# A nanobody against a DUF342 domain-containing protein

The target is a DUF342 domain-containing protein from Nitrospinota, and the sequence used may be a single domain of it. The binder is a nanobody of 118 residues. Every structure and binding outcome here is a computer prediction, with no assay behind it.

Target sequence: MSGLKSAWEISLEKSDKMVPGAKKRKKLTRKQKETIAEIRKECQAAIADKDVTLQHKLAHLEDRIPPEQLEIESEKLRQEFAEEKERLEKEMESRIEAVRESSQ

Starting nanobody: EVQLQASGGGLVQPGGSLRLSCAASGIDLDGSPMSWYRQAPGKQREVVATIFPSGQTLYQDSVEGRFTISRDMAKNTVYLQMNSLKPEDTAVYFCNARFFGFFGKSYWGQGTQVTVSS

Modelled complex:
Amino acid sequence: MSGLKSAWEISLEKSDKMVPGAKKRKKLTRKQKETIAEIRKECQAAIADKDVTLQHKLAHLEDRIPPEQLEIESEKLRQEFAEEKERLEKEMESRIEAVRESSQ
Amino acid sequence: EVQLQASGGGLVQPGGSLRLSCAASGIDLDGSPMSWYRQAPGKQREVVATIFPSGQTLYQDSVEGRFTISRDMAKNTVYLQMNSLKPEDTAVYFCNARFFGFFGKSYWGQGTQVTVSS
């Protein structure tokens, strides 16, 4: 484990500093912050994998089908990626909310 | 911050071999897909090979069987072994790291020229 802070850990720290003493709210524990960062990292990695897979699929199409069909088929692949990305993001947000609610 | 340094290009005759290297700093190789792209004169940049965090690989059809992407985790370096080179492989080769961190960045190295000519 590299020990580098994730982008989400940095964002959470900045949020805490930007509203010092403004209002009382339940703070996430260090373990909860780490779990949320890991969940975000997993989602980002899954999206990156699918994005690169999409790039390979698009390159394959360019070699094999006529230009007028290429745009139609490429748009189908891009839409499939967009739908999967949205699904992964919704799953991520659900998992994060579950972690926040366990902070009793 | 993140830096990708590509090297190993050169002039080679058809049938020859080259090994490209991409030394990475500021990024963990097992956290994101790493890819090689190439751009031939007058053409769009295209993906050539990818190694995923799992170790799985994908290749463009025209290079499969001739090129091998690999990584050395101790050196934080990704390689592209290019065998049986053809004039069609002539291009500037770029390494790329796809990382969707806080700002959703994709990181590119400087290109290295590969020329395959008799």

Both chains are numbered sequentially, without an antibody numbering scheme. The site is helical and mixes nonpolar target residues (I47, A48, V52) with acidic ones (D49, D51) and polar ones (Q44, Q55, H56).

In the starting model, the binder's P33 in CDR1 rests on target A48, D49 and V52. From CDR2, F52 covers target D49 and V52, T50 touches V52 and hydrogen-bonds to H56, and L58 leans on H56. From CDR3, R98 forms a salt bridge with target D51, and F100 lies on Q44, I47 and A48. In the framework, V47 meets target Q55 and H56, while D61 pairs with H60 and R64.

Each design edits the best design so far, and all edits are to the binder.

## L58→Y/Y59→S

This variant looks like a far worse binder than the starting design in the prediction. Both positions are in CDR2, where L58 rests on target H56 and Y59 only grazes it. The variant has no reliable placement on the target, so there are no new contacts to explain the loss.

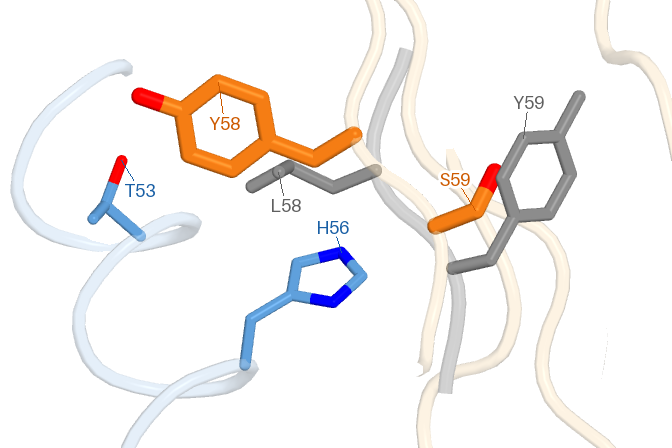
L58→Y/Y59→S beside target T53 and H56, with old side chains gray, new ones orange and target residues blue. Here and below, any dashes link polar atoms that lie close in one sampled model; a bond that most other predictions lack is treated as absent in the text.

## G31→V/P33→W

This design is predicted to bind far more weakly than the start, and its position is uncertain. In CDR1, G31 brushes target A45 and P33 fits against A48, D49 and V52. Both replacements add bulk and change the backbone's freedom, either of which could disturb the loop.

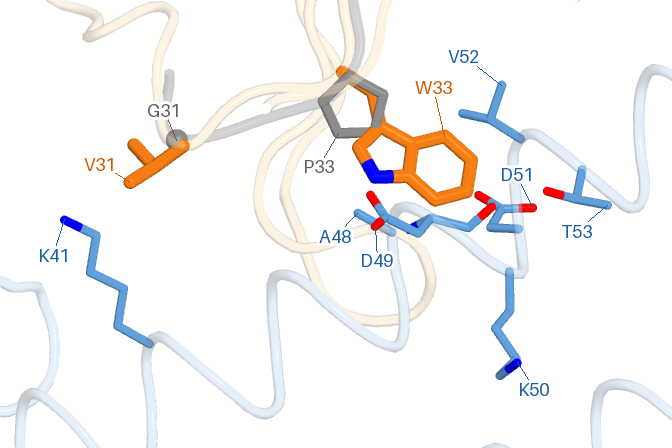
G31→V/P33→W superimposed near target A48, D49 and V52.

## L58→S/Y59→L/F100→I/F102→L

With these edits, the binder is expected to hold the target far more loosely. No dependable complex emerges. The edits shrink binder L58 over target H56 and binder F100 over Q44, I47 and A48, so lost packing is a plausible cause. Binder Y59 and F102 have little contact to lose.

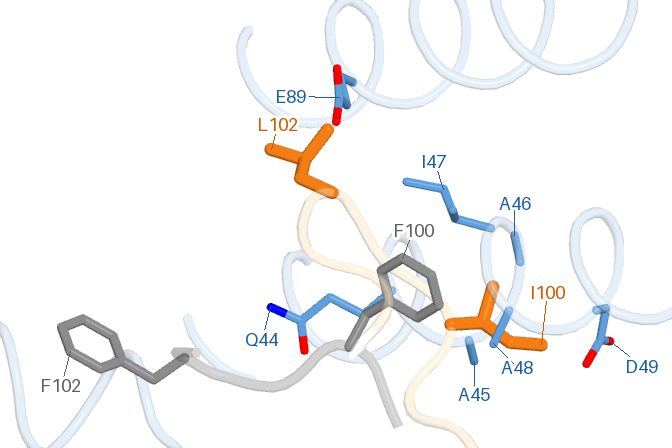
F100→I/F102→L superimposed near target Q44, I47 and A48.

## P33→K/P53→Y/Y59→I/R98→Y

The computed verdict is strongly detrimental, with no settled binding mode. Tyrosine cannot reproduce the salt bridge from binder R98 to target D51, and lysine puts a long, charged chain where P33 meets target A48 and V52. The CDR2 residues P53 and Y59 only skim target D49 and H56, respectively.

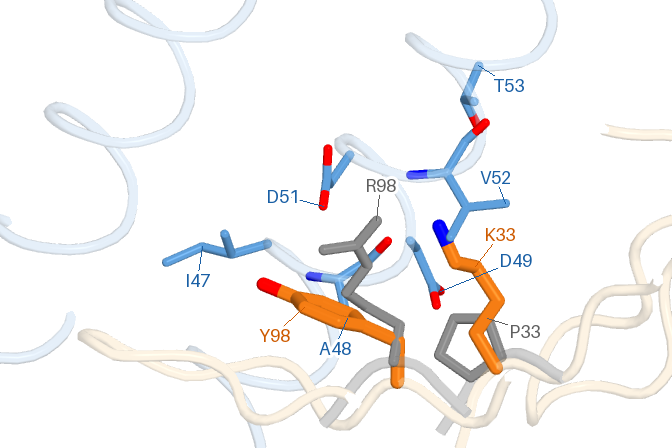
R98→Y/P33→K superimposed near target A48, D51 and V52.

## Q56→R/F100→W

This variant looks like a better binder than the start in the model. Binder Q56 in CDR2 has no lasting contact, whereas R56 forms a salt bridge with target D49. In CDR3, W100 keeps the phenylalanine's contacts with target Q44, I47 and A48, and its larger ring also reaches F81 and K85. Binder P33 loses its contact with target D49.

Charge pairing and wider packing could each help, and this design cannot separate them. Both edits are carried forward.

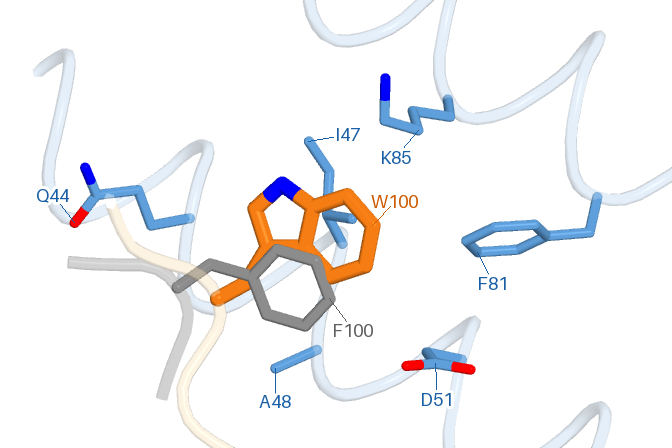
F100→W among target Q44, I47, A48, F81 and K85.

## P33→E/R56→I/L58→R/Y59→L

This design is predicted to bind far more weakly than the best design so far. The nanobody leaves its contacts with target A48, D49, V52 and H56 for a different pose. Binder E33 pairs with target R95, I56 lies on target K31 and Q32, and L59 grazes target S103. Binder R58 meets target A98, E101 and S102, hydrogen-bonding to the E101 backbone. New contacts alone do not make a better interface.

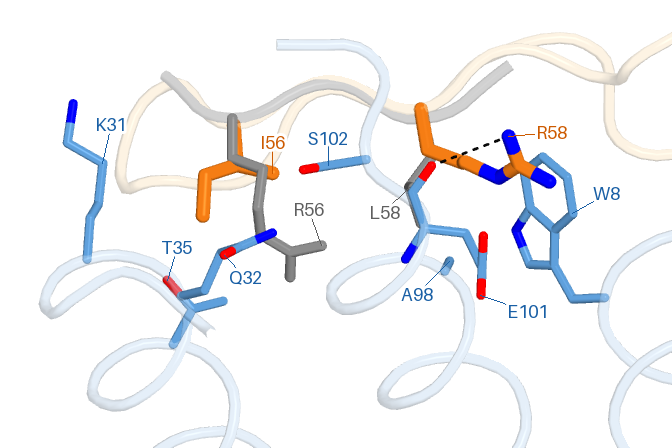
L58→R/R56→I with target K31, Q32, A98, E101 and S102.

## P33→I/L58→S/R98→K/W100→L

Once these edits are made, modelled binding is far looser and the placement is unclear. Leucine offers less surface than binder W100 to target I47, F81 and K85. Lysine keeps the charge of binder R98 but lacks its broad guanidinium group for engaging target D51. The packing of binder P33 and L58 is also at stake.

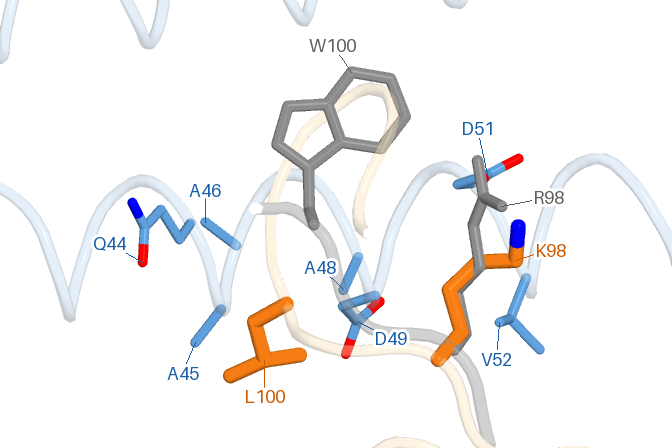
W100→L/R98→K superimposed near target Q44, A48 and D51.

## L58→S/R98→I

The prediction rates this pair as highly detrimental and finds no convincing pose. Isoleucine removes the positive charge facing target D51, while serine offers target H56 less packing than leucine. Either loss might be responsible.

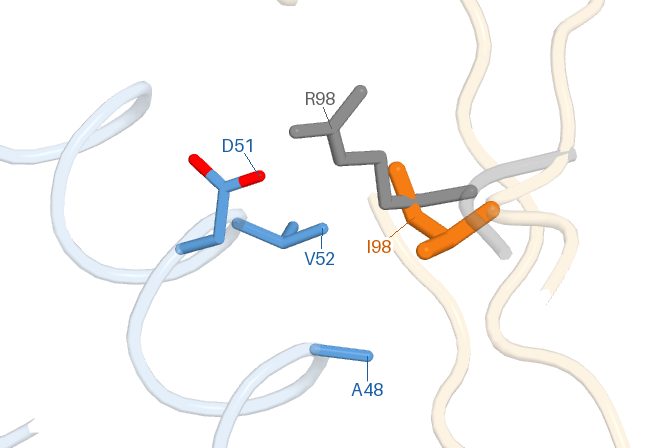
R98→I superimposed near target A48, D51 and V52.

## P33→F/L58→W

The variant looks like a much worse binder, with no trustworthy modelled complex. Large aromatic rings replace binder P33 at target A48 and V52, and binder L58 at target H56. Extra bulk can help only where there is room, and one or both places may lack it.

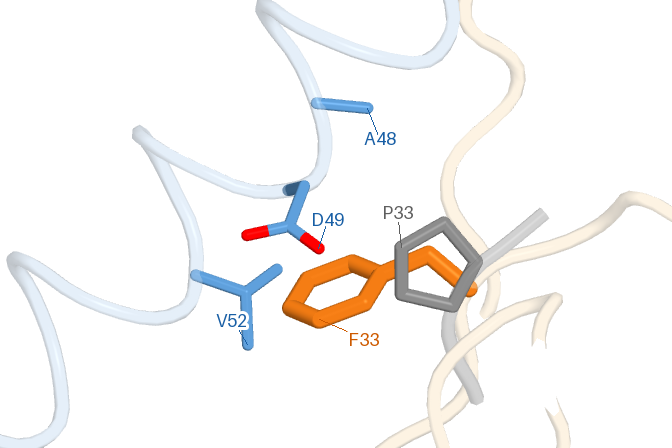
P33→F superimposed near target A48, D49 and V52.

## T50→D/L58→Q

Predicted binding is far weaker than for the best design so far, and the docking is doubtful. Binder T50 combines a hydroxyl, suited to bonding with target H56, and a methyl, suited to target V52. Aspartate puts a charge there, while glutamine makes position 58 more polar. Together they may spoil the nonpolar contact.

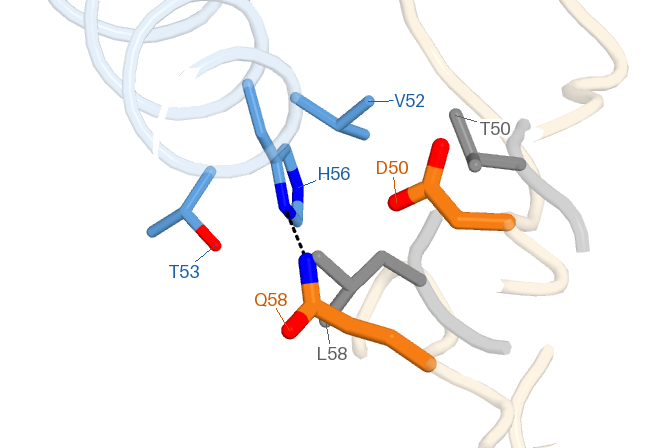
T50→D/L58→Q beside target V52, T53 and H56.

## F52→L/L58→Y/Y59→I/R98→V

The edited binder is expected to attach much more loosely, and it finds no clear position. It gives up the F52 ring over target D49 and V52, alters both CDR2 residues 58 and 59 near target H56, and removes R98's charge at target D51. No single cause can be picked out.

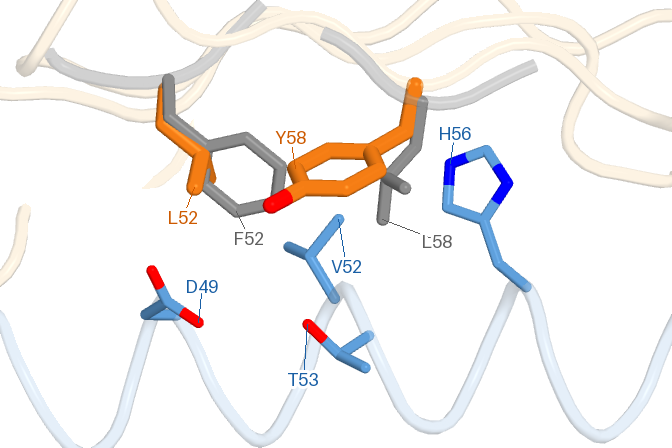
L58→Y/F52→L superimposed near target D49, V52 and H56.

## P33→R/R56→K

The computed effect is strongly detrimental, and the complex is poorly defined. Lysine could in principle still pair with target D49. Replacing binder P33 with a long, charged arginine against target A48 and V52 seems the harsher change, although neither edit is tested alone.

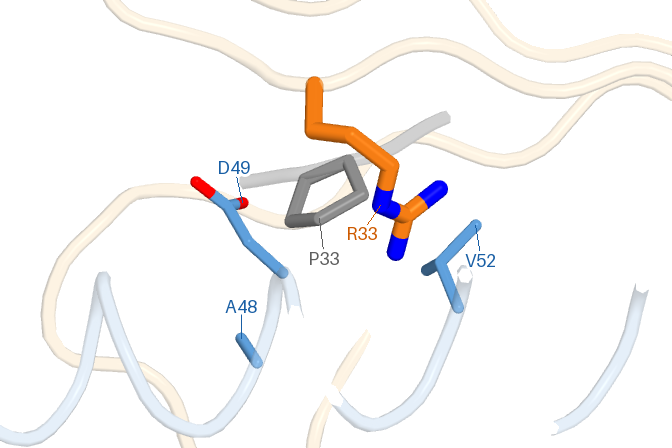
P33→R beside target A48, D49 and V52.

## L58→M/F99→Y/G104→L/S106→N

This variant looks, by prediction, like a better binder than the best design so far. Binder M58 keeps leucine's contact with target H56 and adds T53, perhaps because its unbranched chain can adapt to the surface.

The three edited CDR3 positions previously make no lasting contact. Now the hydroxyl-bearing Y99 hydrogen-bonds to target Q44, L104 brushes target D51, and N106 stays clear. Binder R98 also gains target Q55, and W100 gains a hydrogen bond to target D51. All four edits are carried forward and share the credit.

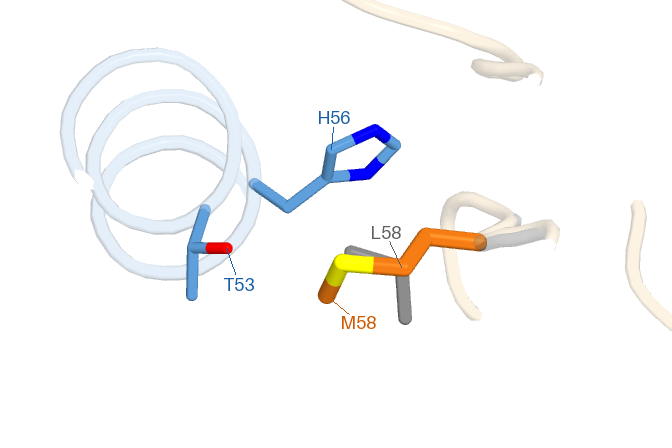
L58→M beside target T53 and H56.

## F52→V/R56→K/R98→K/G101→H

This design is computed to bind far more weakly, without a credible pose. Both arginines that pair with target D49 and D51 become lysines, so charge alone may be insufficient. However, valine also removes binder F52's ring from target V52, and histidine adds bulk near target Q44.

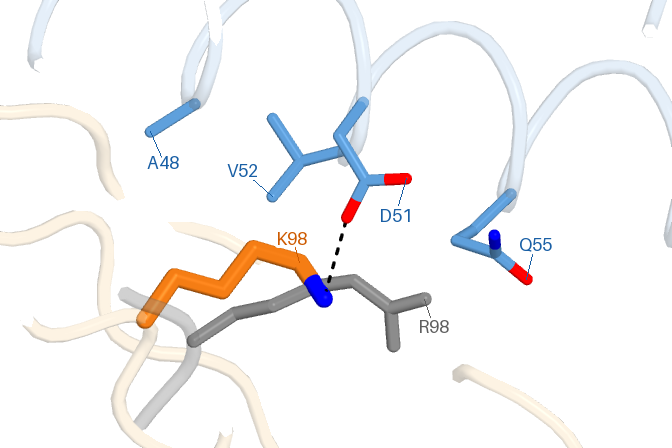
R98→K beside target A48, D51, V52 and Q55.

## D28→W/T50→S/F52→L/M58→S

With these edits, predicted binding becomes far looser and the pose shifts. Binder S50 keeps the hydrogen bond to target H56 but loses V52, and S58 keeps target H56 but loses T53. Binder L52 still meets target D49 and V52, while position 28 in CDR1 stays out of contact.

The unedited R98 also loses its packing against target D51 and V52. Trimming CDR2 side chains may therefore unsettle CDR3 as well.

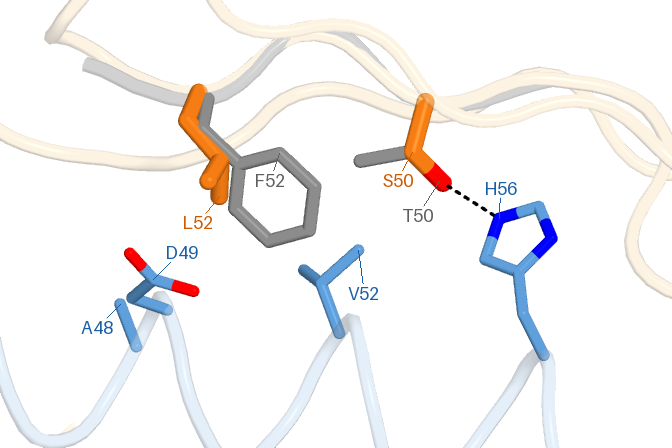
F52→L/T50→S with target A48, D49, V52 and H56.

## L29→V/S32→P/Y59→K/G101→Q

The computed verdict is beneficial. Binder positions 29 and 32 in CDR1 make no lasting contact before or after. K59 only grazes target H56 and Q101 only grazes target Q44, as their predecessors do, and binder Y99 loses its hydrogen bond to target Q44.

The contacts do not explain the gain, though proline might stiffen CDR1. All four edits are carried forward.

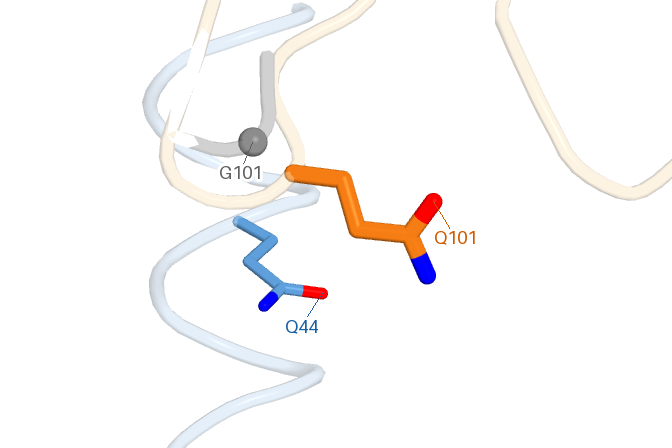
G101→Q beside target Q44.

## P33→L/M58→R/W100→V/Q101→G

This variant is predicted to be a far worse binder than the best design so far, and it cannot be placed reliably. Valine can match neither binder W100's reach across target I47, F81 and K85 nor its hydrogen bond to D51. The design also replaces P33, puts a charge at target T53 and H56, and removes the Q101 side chain, so the cause is unresolved.

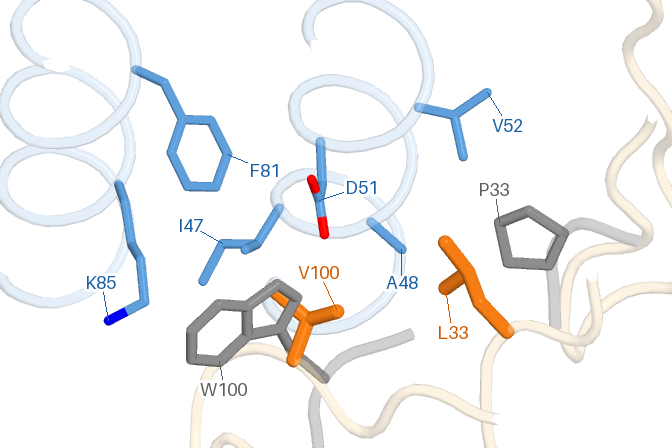
W100→V/P33→L near target I47, A48, D51, V52, F81 and K85.

## What this target wants from a binder

The best design overall carries L29→V/S32→P/Q56→R/L58→M/Y59→K/F99→Y/F100→W/G101→Q/G104→L/S106→N. It is predicted to bind far better than the start, with a confidently modelled interface.

Final nanobody: EVQLQASGGGLVQPGGSLRLSCAASGIDVDGPPMSWYRQAPGKQREVVATIFPSGRTMKQDSVEGRFTISRDMAKNTVYLQMNSLKPEDTAVYFCNARYWQFFLKNYWGQGTQVTVSS

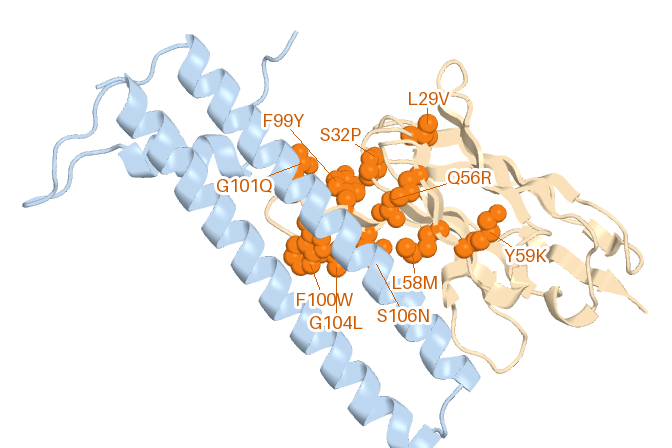
The whole final complex, with the target pale blue, the binder pale orange and side chains that differ from the start as orange spheres.

The predictions favor arginines at binder positions 56 and 98 to pair with target D49 and D51. They favor tryptophan at binder position 100, spanning target I47, F81 and K85 and hydrogen-bonding to D51. Nearby, binder F102 rests on target W8.

Around target V52, the favored binder residues are a compact P33, an aromatic F52 and a T50 that also hydrogen-bonds to target H56. Flexible, nonpolar M58 covers target T53 and H56, with framework V47 against target Q55 and H56. Binder E46 sits close to the like-charged target D63, a possible weakness that no edit tests.

The predictions disfavor designs that replace P33 or either arginine, shrink F52 or W100, alter T50, or put aromatic, polar or charged residues at binder position 58. Because edits always come in groups, these are patterns rather than isolated effects, with the most repeated support for keeping P33, R98 and a nonpolar, nonaromatic side chain at 58.